The target is a SnoaL-like domain-containing protein from Sphingobacterium, and the binder is a nanobody.

Target sequence, possibly one domain of the full protein: MKPTVPTYCGNSPKMQLIADFNLAFAAGDIQKVLSYVHDDIQWEMLGDQIITGHEAIAAFIKEHANLQVVSWEVEDILSHGRLGSARGTVQLDKQTIYFADFYTFTSTAANAKIKKIKTLAISKTLQKGILPGF

Starting nanobody, with residues numbered straight along the chain: QVQLQESGGGLVQAGGSLRLSCKASGITDSVNRRTWYRQAPGKERELVALIHRNGDTETVDSVKGRFTISRDNVQNTVYLEMNNLKPEDTAVYYCNAKEFMVPRQYWGQGTQVTVSS

All the structures and binding outcomes described here were computed by a model; none was measured in a laboratory.

Against the parent, here the starting design, the p.Asp29Tyr/p.Phe100Tyr variant was predicted to lose on affinity. In the parent, the binder's Asp29, in CDR1, packed against the target's Leu92 and Lys94, and its side chain hydrogen-bonded to the backbone of Asp93 and Lys94. Phe100, in CDR3, sat among the target's Phe60, His64, Leu67 and Ile97. The model did not settle on a placement for either tyrosine, so the new contacts can't be read. One likely factor is that tyrosine has no negative charge to keep beside Lys94. The starting design stayed the parent.

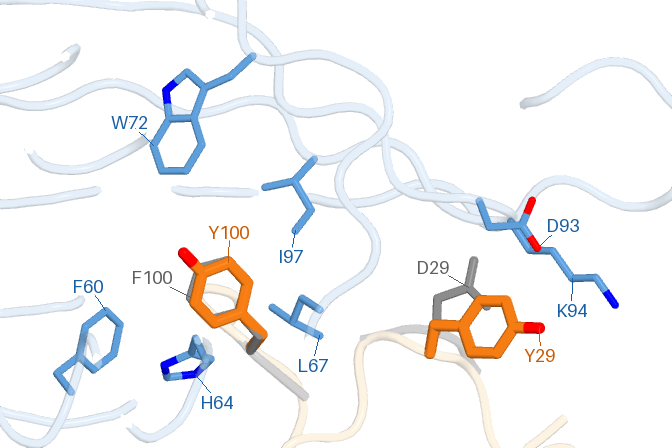
Close-up of p.Asp29Tyr/p.Phe100Tyr, with the old side chains in gray, the new ones in orange, and target residues including Phe60, Leu67, Asp93 and Lys94 in blue. Throughout, dashed lines are the polar contacts of just the one model drawn; the text follows the consensus of the predictions, so the two can differ.

Carrying p.Ser30Ala/p.Val102Thr, the complex with the target was predicted to be more stable than the parent. Ser30, in CDR1, had bonded to the target's Gln95 through both its backbone and its side chain; Ala30 kept only the backbone bond. In CDR3, Val102 had touched the target's Ala121, Ile122 and Ser123, and Thr102 held on to the first two. Elsewhere, the binder's Lys98 gained packing against Asp48, while Arg104 lost a hydrogen bond to Ser123. Contacts were both won and lost, so they don't explain the gain, and the two changes weren't separated. This variant became the parent.

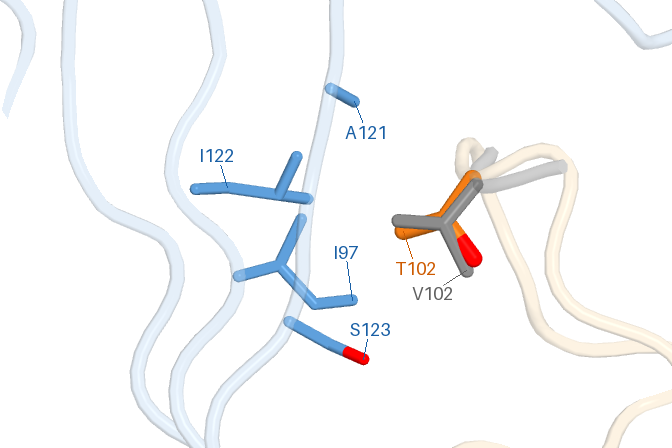
Close-up of p.Val102Thr beside the target's Ile97, Ala121, Ile122 and Ser123.

The binder was next changed by p.Asp29Glu/p.Arg53Trp. What followed for predicted binding was impairment. Asp29 was still bonded through its side chain to the backbone of the target's Asp93 and Lys94, and Arg53, in CDR2, packed on Leu67. Neither replacement was placed reliably. Glutamate keeps the charge of aspartate but is longer, which may not suit so close a fit against the 92–94 loop. Tryptophan's part in the result can't be told apart from glutamate's. The parent was unchanged.

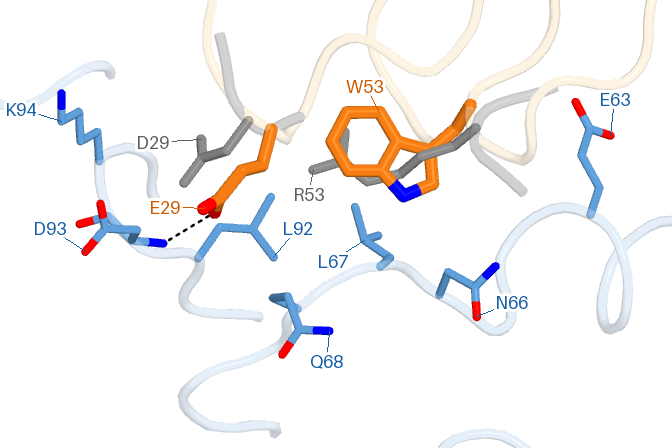
Close-up of p.Asp29Glu/p.Arg53Trp near the target's Asn66, Leu67, Leu92, Asp93 and Lys94.

Against the parent, the p.Asp29Tyr/p.Arg53Val/p.Phe100Gln variant was predicted to lose heavily on affinity. Asp29 and Arg53 had the same roles as in the step before, and Phe100 still filled the space between the target's Phe60, His64, Leu67 and Ile97. No dependable position emerged for any of the three new residues. Glutamine is polar and has no aromatic ring, so it was probably a poor stand-in for phenylalanine in these mostly greasy surroundings. With three changes made at once, the blame can't be divided, and the parent was kept.

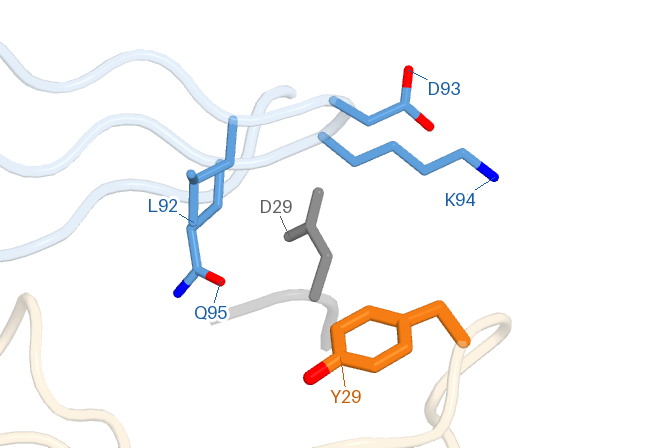
Close-up of p.Asp29Tyr, with the variant laid onto the earlier design's pose, near the target's Leu92, Asp93, Lys94 and Gln95.

Carrying p.His52Asn/p.Asn54Gln/p.Pro103Lys, the complex with the target was predicted to be far less stable than the parent. In CDR2, His52 had packed on the target's Glu63, while Asn54 packed on Asn66 and used its side chain to bond to the backbone of Lys62. In CDR3, Pro103 had rested against Gly47. The model gave no trustworthy view of the replacements. Lysine is long, flexible and charged, so it may have fitted poorly where a compact proline had been, though either CDR2 change could also have contributed. The parent stood.

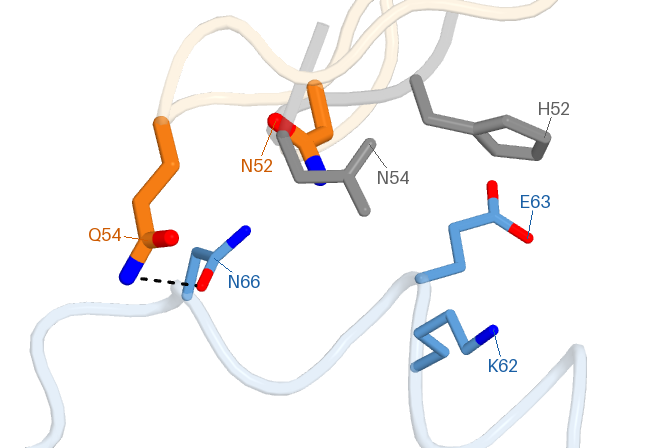
Close-up of p.His52Asn and p.Asn54Gln near the target's Lys62, Glu63 and Asn66.

The binder was then changed by p.Glu58Asn/p.Phe100Leu. What followed for predicted binding was no net effect. Glu58, in CDR2, had sat near the target's Glu63, an unfavorable pairing of like charges; Asn58 made no lasting contact. Leu100 kept Phe60, His64 and Leu67, picked up Glu63 and let go of Ile97. The binder's Arg33 gained a salt bridge with Glu63, but Arg53 lost its packing on Leu67. Relief from the charge clash may have offset a smaller side chain at position 100, though the pair doesn't prove it. The parent was not replaced.

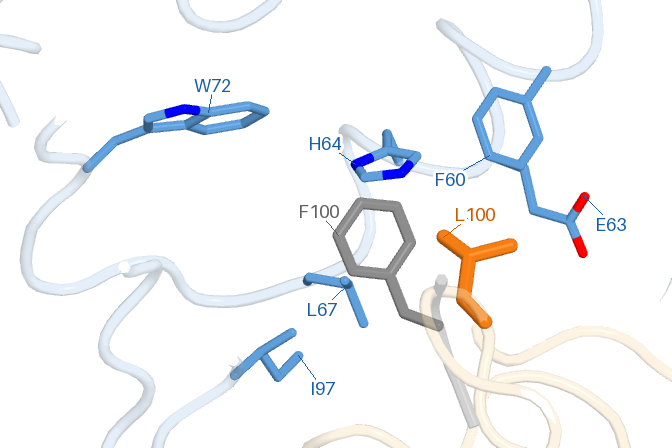
Close-up of p.Phe100Leu near the target's Phe60, Glu63, His64, Leu67, Trp72 and Ile97.

Against the parent, the p.Thr28Arg/p.Arg53Glu/p.Glu99Ile variant was predicted to lose by a wide margin on affinity. Thr28, in CDR1, had packed on and hydrogen-bonded to the target's Gln95. Arg53 had packed on Leu67, and Glu99, in CDR3, had bonded to Gln95 and Ser123. The new side chains had no reliable placement. Isoleucine's side chain can't form hydrogen bonds, so the polar link made by Glu99 was probably lost. How much the other two mattered is unknown. The parent remained in place.

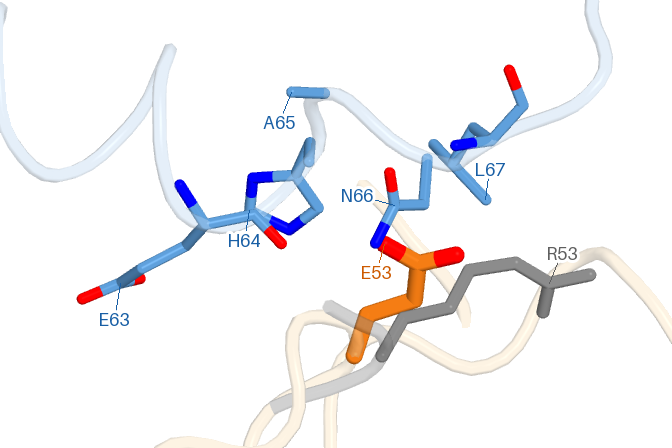
Close-up of p.Arg53Glu near the target's Glu63, His64, Ala65, Asn66 and Leu67.

Carrying p.Asp29Glu/p.Lys98Arg/p.Glu99Gln, the complex with the target was predicted to be much less stable than the parent. These are gentle swaps on paper. Asp29 had its bonds to the 93–94 backbone, Lys98 in CDR3 formed a salt bridge with the target's Asp48, and Glu99 bonded to Gln95 and Ser123. Arginine keeps lysine's positive charge and glutamine can still hydrogen-bond, so lost chemistry alone doesn't explain so large a drop. With no confident view of the new residues, the cause stays open. The parent carried on.

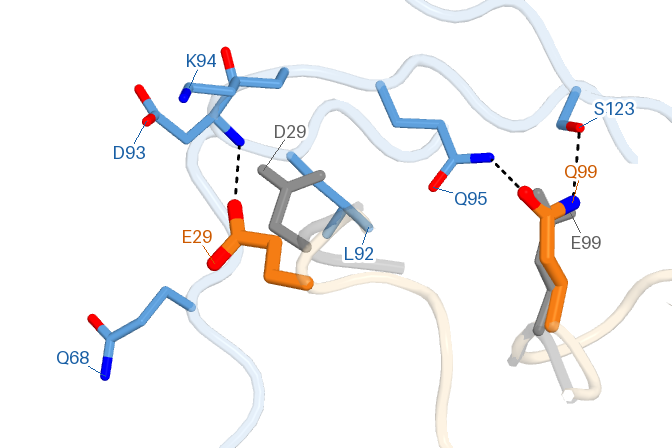
Close-up of p.Asp29Glu and p.Glu99Gln near the target's Leu92, Asp93, Lys94, Gln95 and Ser123.

The binder was changed by p.Asp29Thr/p.Ala30Pro/p.Arg33Tyr, all in CDR1. What followed for predicted binding was severe impairment. Asp29 had its usual bonds to the 93–94 backbone, Ala30 held Gln95 through its own backbone, and Arg33 only grazed Gln49. None of the replacements could be placed with confidence. Proline restricts the backbone, which may have disturbed a loop that relies on backbone bonding, but the three effects can't be separated. The parent held.

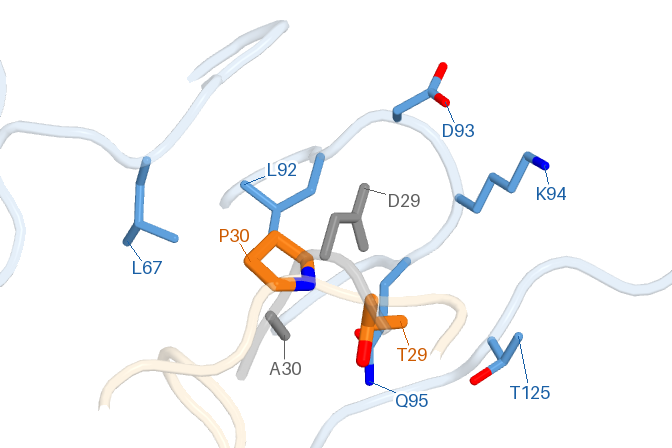
Close-up of p.Asp29Thr and p.Ala30Pro, with the variant laid onto the earlier design's pose, near the target's Leu92, Asp93, Lys94 and Gln95.

Against the parent, the p.Asn32Asp/p.His52Lys variant was predicted to win on affinity. In CDR1, Asn32 had packed on and bonded to the target's His64. Asp32 kept the bond but brought a negative charge close to Glu63. In CDR2, Lys52 packed on Glu63 as His52 had, and the binder's Arg33 now formed a salt bridge with that same glutamate. More positive charge around Glu63 is a plausible source of the gain. In exchange, Ala30 lost its backbone bond to Gln95 and Asn54 its bond to the Lys62 backbone. This variant became the parent.

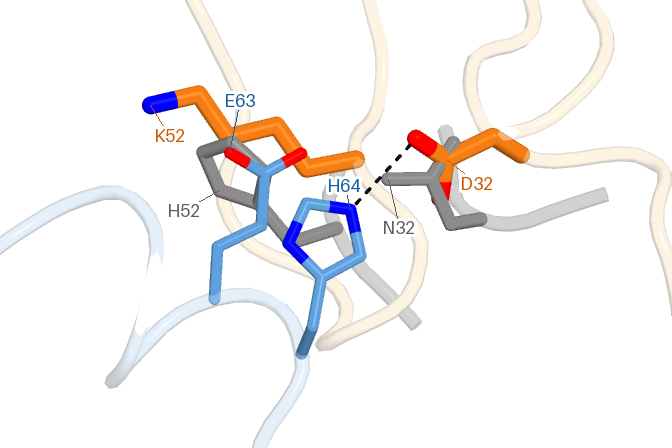
Close-up of p.Asn32Asp/p.His52Lys near the target's Glu63 and His64.

Carrying p.Thr28Leu/p.Asp32Ile/p.Phe100Trp, the complex with the target was predicted to be far more stable than the parent. Trp100 kept every contact of Phe100 and added the target's Trp72 and Val90. Ile32 gave up the bond to His64, along with the like charge near Glu63, and packed on Leu67 instead. Leu28 barely met Gln95, which Thr28 had bonded, yet the neighboring Ile27 gained packing on Lys94, Gln95 and Thr125. The larger aromatic surface of tryptophan probably helped, though the three changes came together. This variant became the parent.

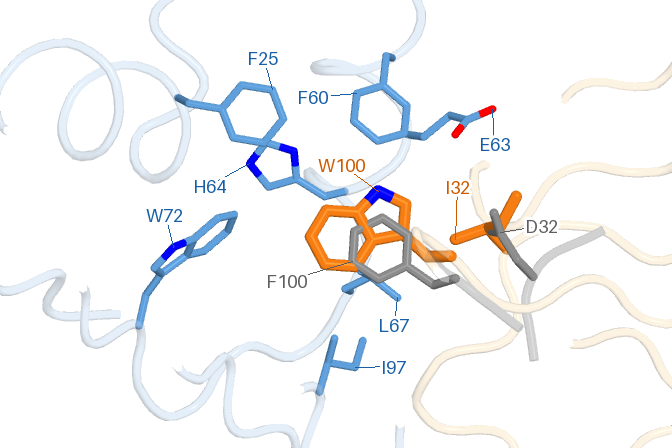
Close-up of p.Asp32Ile and p.Phe100Trp near the target's Phe60, Glu63, His64, Leu67, Trp72 and Ile97.

The binder was changed by p.Leu28Phe/p.Glu99Leu. What followed for predicted binding was marked impairment. Phe28 touched Gln95 as lightly as Leu28 had. Leu99 stayed near the target's Gln95 and Ser123 but lost both of Glu99's hydrogen bonds, as expected of a side chain that can't form them. Asp29 also lost its backbone bond to Gln95, and Met101 its packing on Ala121. The lost polar bonds are the likelier cause, without excluding a part for Phe28. The parent stayed.

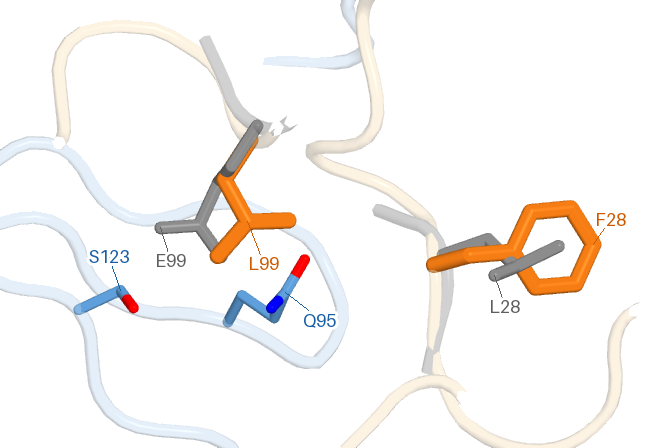
Close-up of p.Leu28Phe/p.Glu99Leu near the target's Gln95 and Ser123.

Against the parent, the p.Ala30Met/p.Ile32Ser/p.Asn54Ser variant was predicted to lose on affinity by a large margin. Met30 packed on the target's Leu92, Gln95 and Ile97, but Ala30's backbone bond to Gln95 was gone, and Asp29 lost its side-chain bond to the Asp93 backbone. Ser32 dropped Leu67 and only brushed Glu63 and His64. Ser54 packed on Glu63, where Asn54 had hardly touched Asn66. The bulk of methionine may have pushed the loop off its polar partners, though Ser32 may share the blame. The parent was retained.

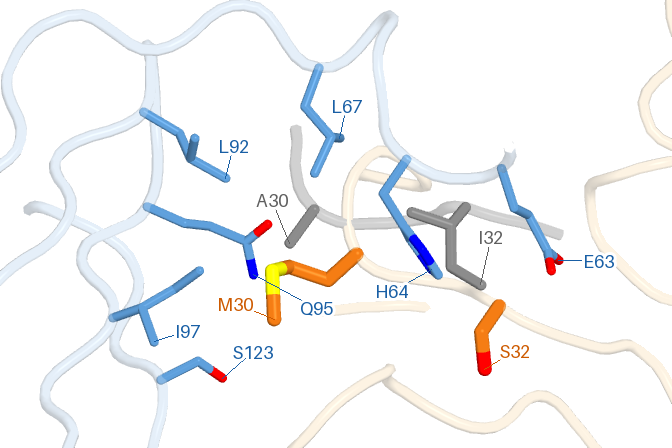
Close-up of p.Ala30Met and p.Ile32Ser near the target's Glu63, His64, Leu67, Leu92, Gln95 and Ile97.

Carrying p.Ile32Asn/p.Trp100Phe/p.Thr102Val, the complex with the target was predicted to be far less stable than the parent. Each change restored a residue from the starting design. Asn32 regained His64 but lost Leu67, and Phe100 no longer reached Trp72 or Val90. Val102 touched Ala121 and Ile122, just as Thr102 had. The smaller aromatic surface at position 100 probably counted against the variant, but the contacts don't isolate it. The parent was kept.

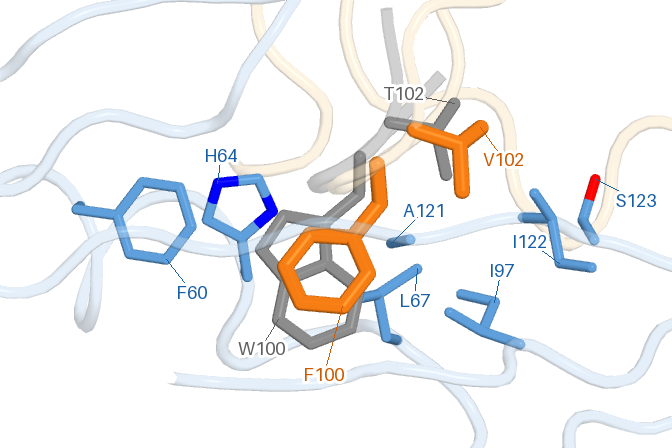
Close-up of p.Trp100Phe and p.Thr102Val near the target's Phe60, His64, Leu67, Ile97, Ala121 and Ile122.

The binder was changed by p.Met101Trp/p.Thr102Trp, both in CDR3. What followed for predicted binding was strong impairment. Met101 had packed on the target's Phe99 and Ala121; Trp101 kept Phe99, gained Phe25 and Ile97, and lost Ala121. Trp102 kept Ala121 but lost Ile122. Asp29 lost its backbone bond to Gln95, and Glu99 its bond to Ser123. Two bulky side chains in a row were probably too much for this stretch of the interface. The parent was not displaced.

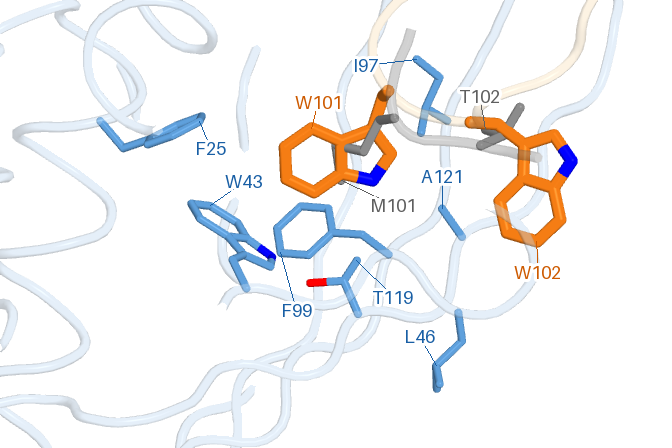
Close-up of p.Met101Trp/p.Thr102Trp near the target's Phe25, Ile97, Phe99, Thr119 and Ala121.

The overall best was therefore the p.Thr28Leu/p.Asp32Ile/p.Phe100Trp variant, which also carried p.Ser30Ala, p.Val102Thr and p.His52Lys from earlier steps. It was predicted to bind far better than the starting design.

Final design: QVQLQESGGGLVQAGGSLRLSCKASGILDAVIRRTWYRQAPGKERELVALIKRNGDTETVDSVKGRFTISRDNVQNTVYLEMNNLKPEDTAVYYCNAKEWMTPRQYWGQGTQVTVSS

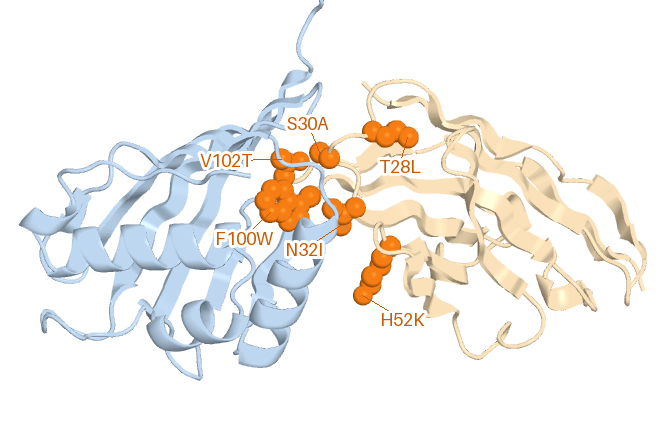
The whole final complex, with the target in pale blue, the binder in pale orange, and the side chains that differ from the start shown as orange spheres.

What the predictions favor for this target is a greasy center with a polar rim. At position 100, a large aromatic side chain suits the pocket lined by Phe60, His64, Leu67, Trp72, Val90 and Ile97. Tryptophan appeared in the best design, leucine roughly broke even alongside another change, and tyrosine and glutamine appeared only in losing sets. At position 32, isoleucine against Leu67 looks better than serine or asparagine, though it was never tested alone.

Around that center, the predictions favor keeping Asp29 for the backbone of Asp93 and Lys94, since tyrosine, glutamate and threonine all came in losing combinations. Glu99 is similar: isoleucine, glutamine and leucine each featured in a heavy loss, and its partners are Gln95 and Ser123. Lys98 pairs with Asp48, and even arginine came with a loss there. Near Glu63, positive charge such as Arg33 or Lys52 looks favorable, and added negative charge is best avoided. Small residues suit positions 30 and 102, where alanine and threonine were carried forward, while proline or methionine at 30 and tryptophan at 102 went with large losses. Because nearly every change traveled with others, these are leanings to test one at a time, not settled rules.